The target is a sensory transduction regulator: MKELNLIESITVEQLSEVLQAAGYRVNRTEQNDVVQLLSASQGIGYAVRFGNPAVEPGAYVDYTFSCALRIQGELPSGLAEQWNTSRRFARVSRQGEFLVMEMDVIVAAGVSEKHLRSTLELWDRLLLEFIVYLRDYSRNAAAEQAPAAETADSTAEVSPEEA

The starting binder is a 118-residue nanobody: QVKLEESGGGLVQAGGSLRLSCAASGSTSSISFMGWFRQAPGKEREFVADILLSAGITYYADSVKGRFTIYRDNYKNTVYLQMNSLKPEDTAVYYCNAFAIPEFKEYWGQGTQVTVSS

Predicted complex (target, then binder):
């Protein structure tokens, strides 16, 4: 019966309940009348931002999952572009000092609760893929720039990292 | 700064087992993956295995799947590589490796020699 009920708009509390039902801890924040949900999956923090308002006050017709990582080293060139050309569902961009992955979810015109759960499962998988991608892309970039050699420099404070 | 200390290498006959350990110290909160690479004489360093520390999800090179197992301790600051059914081709210096996502940076240990005799 619940699978026959369509969700055409969603409140912050409703989406928080969806996340909690899936086993996530969720913190709500509000600054300057902008509300976000904060959560984490597999130790990777993310936020949910709400988008276009619905006709019913306090409800929205879309929302965005967002993972923002503060860049603390040198971002390998081409990282975001290659993700965006080779991957689906989520986009990656550099936004100031942050590398950001985002996925939009639309509920306008109606979706099932099962659909909401499926998009959360997709986001969860994308978070892991993103972290693995960052590792792999960065390792390949470093290997291409590394001096031949110092694989295991003993006393080395030699980092494999290359500028 | 992150420092990685390996132990557990040595000489073993083919078919035998060894367990490597790597302990991380220093600024370890930024480390996302820990694991192992190896380098045999005359060859390039190659990936062996690593583990996503937050979730315990493991990754293996095809050449070691089913024979090697990586796991972490309960405090997530030490990883182990259990190496079973060792072959002479596994002979190499094994390096602990850690990857820090916010820094886009790898850290390396000093290496430990594993020698598998035929």

The site centres on a helical stretch of the target, where nonpolar L128, I131, V132 and L134 lead on to R135, S138 and R139. Target residues Q42 to I44 and L69 to L79 complete it. Numbering runs sequentially along each chain, without an antibody scheme. Every structure and outcome here is a computer prediction, and nothing is measured at the bench. Each step mutates the working design, meaning the best so far.

Do F99E, P102A and F104L, all in CDR3, give better affinity than the starting binder has? No, predicted affinity is poorer. The pose shifts, and both former phenylalanine positions lose contact with target L134. Binder E99 hydrogen-bonds to target S138, L104 trades target I71 and L75 for L79, and A102 keeps the backbone bond to target Q72. Lost aromatic packing may be the cost, though no mutation is isolated.

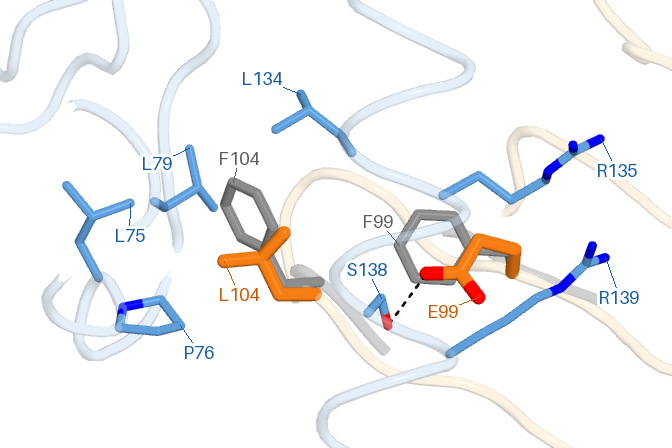
Binder F104L and F99E, old side chains gray and new orange, with target residues including L75, L134 and S138 in blue. Each close-up shows one of several predicted models, with close polar atoms joined by dashes; the description keeps to bonds found in a majority of the models.

Can you say whether the binder attaches better after F33V in CDR1? It is predicted to attach far less well. Binder F33 lies against target I131, V132 and R135, whereas the valine variant cannot be placed reliably on the target. Valine is probably too short to span that surface.

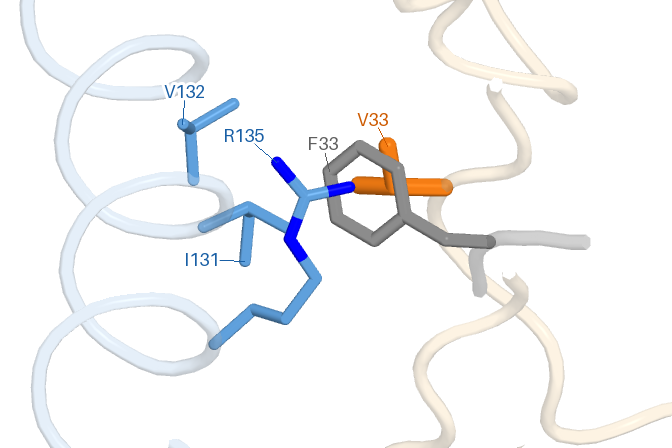
Binder F33V beside target I131, V132 and R135.

Does a variant with L52Y and S54A in CDR2 and E103Q in CDR3 still hold on as well? Yes, and even better in the prediction, so it becomes the working design. Binder L52 only grazes target L128. In a shifted pose, Y52 rests against target Q42, I44, L128 and I131 and hydrogen-bonds to the Q42 backbone. Binder A54 gives up serine's bond to that backbone, and position 103 stays peripheral. Tyrosine looks the likeliest contributor, though this step cannot establish that.

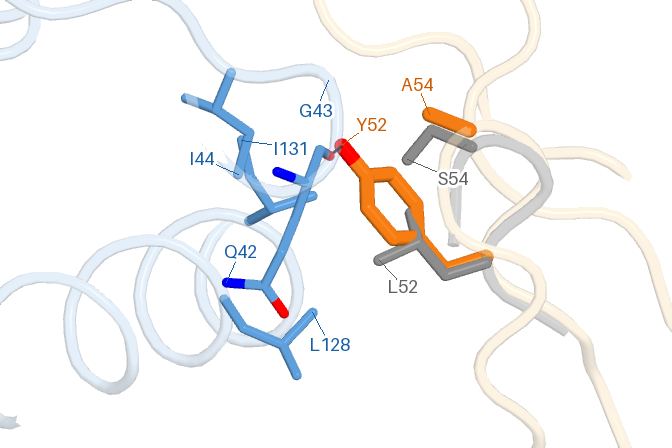
Binder L52Y and S54A near target Q42, I44, L128 and I131.

Is the reversal Y52L enhancing, neutral or detrimental? It is detrimental to computed affinity. The pose moves, the hydrogen bond to target Q42 disappears, and leucine merely brushes target L128 and I131. This isolates the tyrosine's contribution: its ring and hydroxyl seem to suit a spot where nonpolar side chains meet exposed backbone.

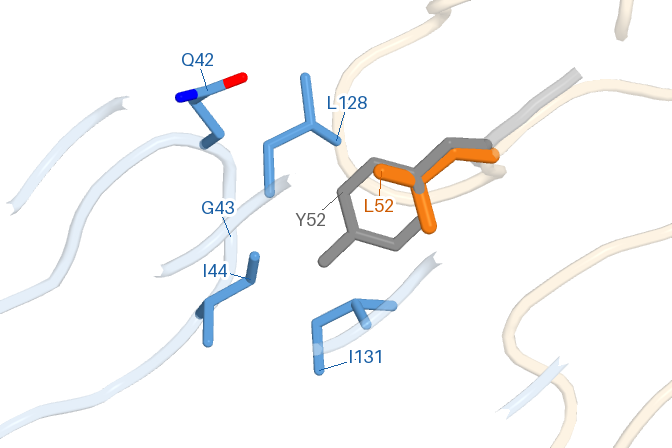
Binder Y52L with target Q42, I44, L128 and I131.

Should P102A on its own be a priority when choosing binders to make? Yes, predicted binding rises, and the mutation is carried forward. Alanine keeps the backbone bond to target Q72, although proline's packing there and its bond to target G73 drop out. Elsewhere, binder F47 meets target R139 and F104 meets target S138, while binder N97 loses its bond to R139 and E106 exchanges its salt bridge for a bond to the R139 backbone. These mixed changes do not clearly explain the gain.

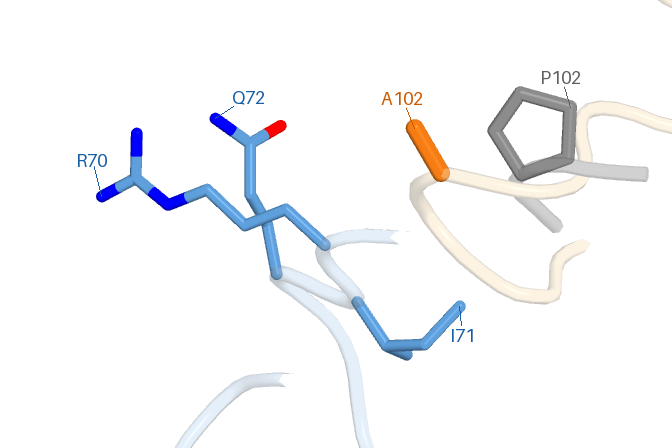
Binder P102A alongside target R70, I71 and Q72.

Do D50M in CDR2 and F99W give better affinity than the working design has? No, modelled affinity is far poorer, and no dependable complex emerges. Binder D50 forms salt bridges with target R135 and R139, which neutral methionine cannot replace. Tryptophan may also crowd the space that F99 fills against target L134, R135 and S138. Either mutation could be responsible.

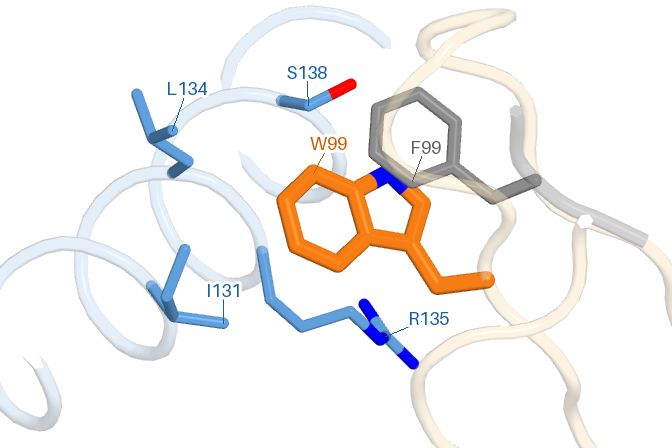
Binder F99W near target I131, L134, R135 and S138.

Would you say the binder attaches better after D50E and Q103H? No, it is expected to attach less well. Binder E50 still pairs with target R135 and R139, but the pose shifts and binder E106 loses its bond to the R139 backbone. Histidine also lacks the hydrogen bond that Q103 now makes to target Q72. The longer acid, the lost bonds or both may matter.

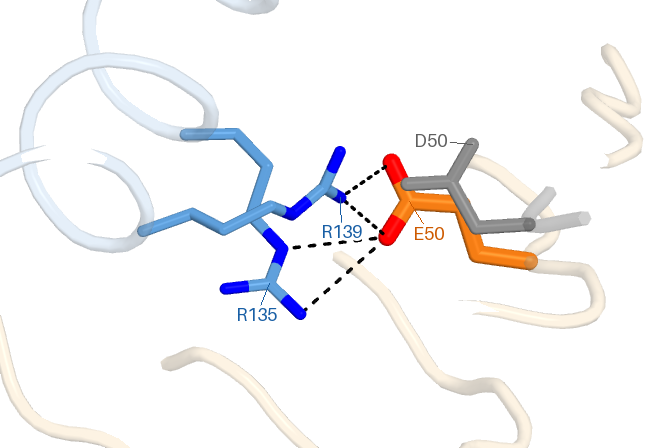
Binder D50E with target R135 and R139.

With N97R and F99S in CDR3, does the binder hold on as well as before? No, its predicted hold is weaker. Binder R97 brings positive charge close to target R135 and R139, while serine gives up nearly all the packing of F99. In the altered pose, binder D50 loses its salt bridge to target R139. Repulsion and the missing ring plausibly both contribute.

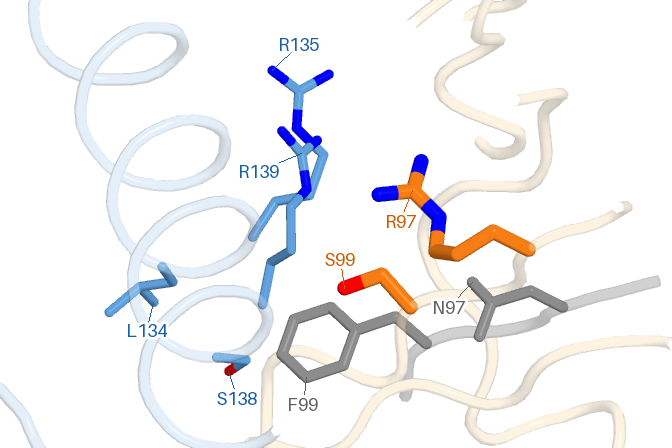
Binder F99S and N97R near target L134, R135, S138 and R139.

How would you classify F33V with Q103L: enhancing, neutral or detrimental? The pair is strongly detrimental to predicted affinity, leaving the binder's placement uncertain. Leucine cannot reproduce glutamine's side-chain hydrogen bond to target Q72. Still, F33V causes a large drop by itself in the earlier step, so losing the ring over target I131, V132 and R135 may be explanation enough.

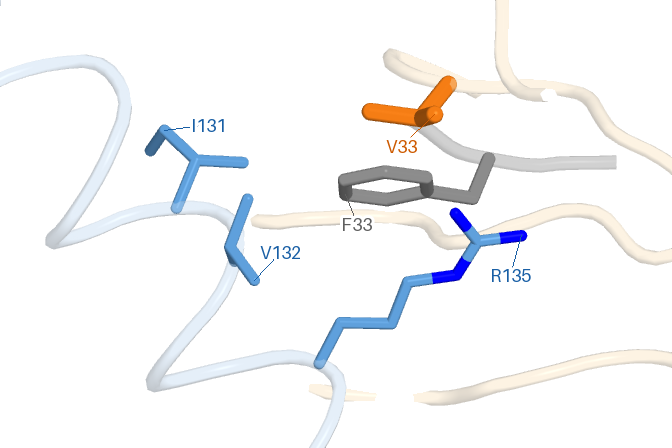
Binder F33V with target I131, V132 and R135.

Does Y52V deserve priority? No, computed binding falls steeply. Valine loses the bond to the target's Q42 backbone and only skims target L128 and I131, and the pose changes. As with leucine, a smaller, purely nonpolar side chain appears unable to link the target's loop and helix.

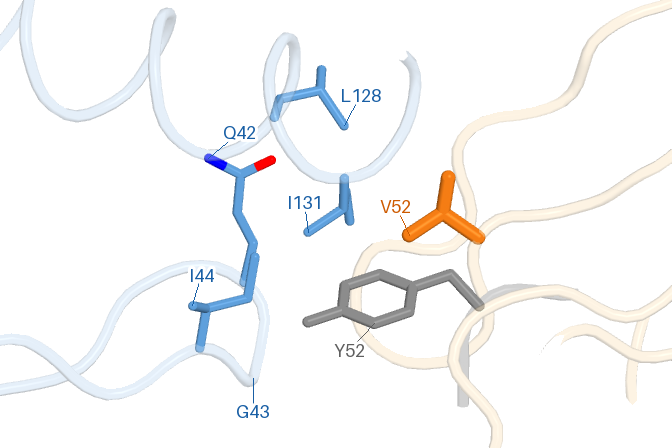
Binder Y52V beside target Q42, I44, L128 and I131.

Do F33Y and the CDR3 mutation E106S improve on the working design's affinity? No, predicted affinity is far poorer. The pose shifts, and binder Y33 keeps target I131 and R135 but loses V132. Binder S106 retains the hydrogen bond to target S138 while letting go of R139. The added hydroxyl at position 33 may sit badly on a largely nonpolar patch, but the two effects are not separated.

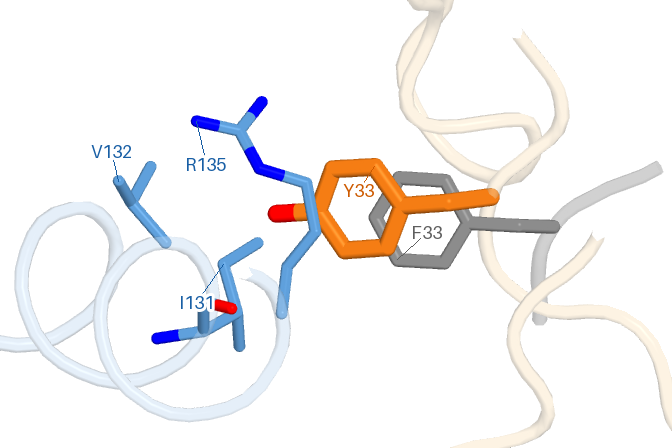
Binder F33Y near target I131, V132 and R135.

Can you tell whether the binder attaches better after S32N in CDR1 and E106N? Yes, it is predicted to attach better, and both mutations join the working design. Binder position 32 makes no lasting target contact before or after. N106 keeps the bond to target S138 and loses glutamate's contacts with target R139. The contacts do not account for the improvement, and neither mutation can take sole credit.

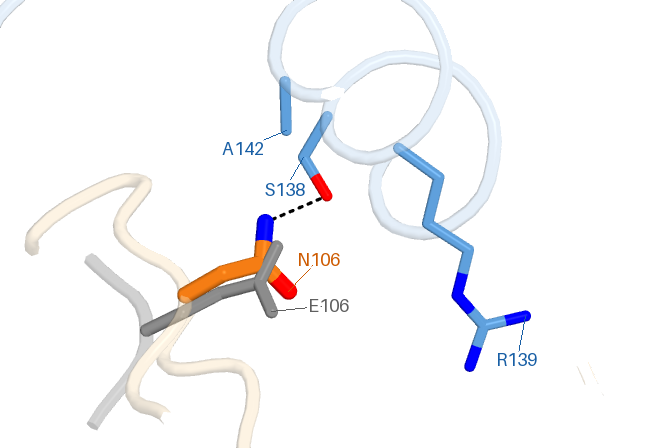
Binder E106N with target S138, R139 and A142.

Does the variant with A55P in CDR2 and F99M hold on as well? No, its modelled hold is far weaker. Binder P55 settles against target Q42, and M99 still reaches target R135 and S138 but misses L134. The pose moves, and binder N106 loses its bond to target S138. Flexible methionine may be a poor substitute for a flat ring, though proline could also strain CDR2.

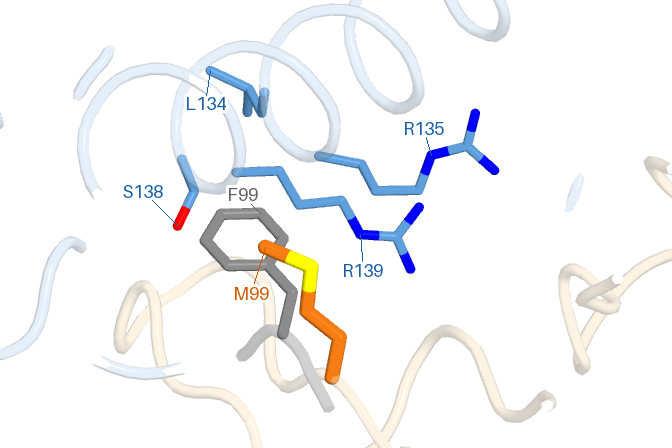
Binder F99M beside target L134, R135, S138 and R139.

Are I57T and Y59N in CDR2, together with F99P, enhancing, neutral or detrimental? They are severely detrimental to computed affinity. Binder T57 loses isoleucine's contact with target L128, and N59 loses even tyrosine's light touch on the helix. In a shifted pose, P99 meets target R135 and R139 but leaves L134 and S138. Reduced nonpolar coverage is a likely cause, perhaps compounded by proline's constraint on the backbone.

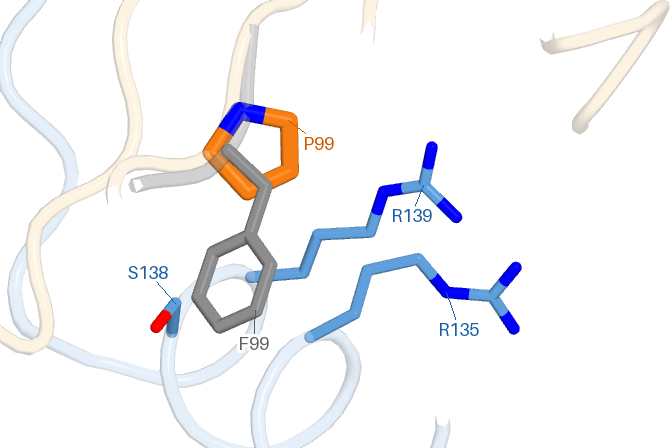
Binder F99P near target R135, S138 and R139, with the old binder laid onto the new pose.

Should a binder with D50Y, Y52R and F99Y be prioritized? No, predicted binding falls sharply, with no trustworthy placement on the target. The mutations remove the acid that pairs with target R135 and R139, replace the ring over target L128 and I131 with a charged side chain, and add a hydroxyl to the ring beside target L134. Any of these could hurt.

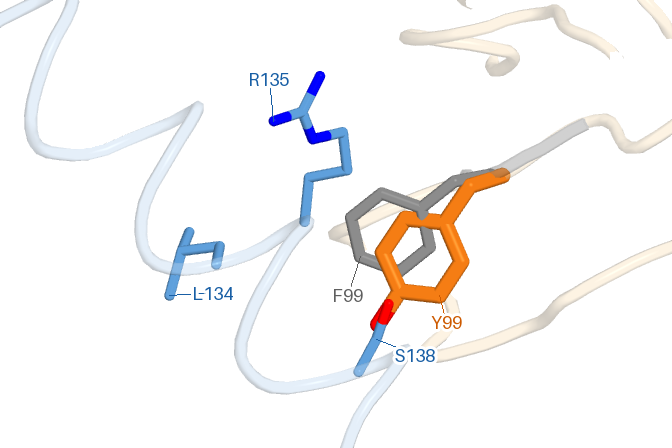
Binder F99Y near target L134, R135 and S138, with the variant laid onto the earlier design's pose.

The best design overall carries S32N, L52Y, S54A, P102A, E103Q and E106N. Its interface is modelled with confidence, and it is predicted to bind far better than the start: QVKLEESGGGLVQAGGSLRLSCAASGSTSSINFMGWFRQAPGKEREFVADIYLAAGITYYADSVKGRFTIYRDNYKNTVYLQMNSLKPEDTAVYYCNAFAIAQFKNYWGQGTQVTVSS

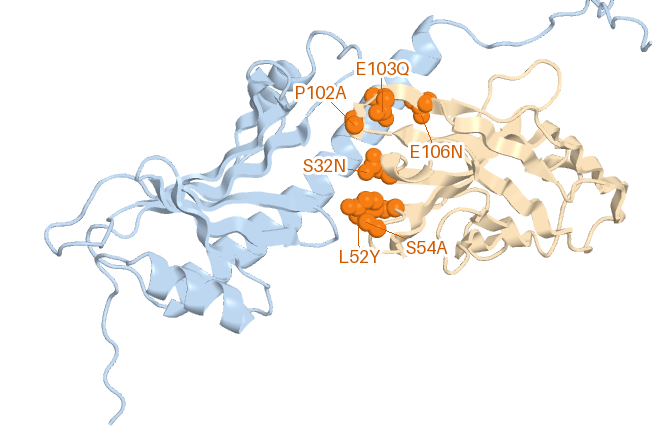
The final complex, target pale blue and binder pale orange, with side chains that differ from the start as orange spheres.

Against this target, the predictions favor aromatic coverage of the helix. Binder F33 covers target I131, V132 and R135, F99 covers target L134, R135 and S138, and Y52 links target L128 and I131 to the Q42 backbone. Single mutations support the choices at 33 and 52. Every variant replacing F99 fares worse, although each carries other mutations too. Binder I57, I101 and F104 add nonpolar contact, the last reaching target L75, P76 and L79.

Among polar contacts, the predictions favor keeping a short acid at binder position 50, facing target R135 and R139, though it is never varied alone. Alanine is preferred to proline at binder position 102, whose backbone pairs with target Q72 and G73. The amides of binder Q103 and N106 bond to target Q72 and S138 respectively, with their individual value unresolved. The changes to avoid are smaller aliphatic side chains at 33 or 52 and, on less direct evidence, tyrosine at 33, replacement of D50 or F99, and positive charge beside the target's arginines.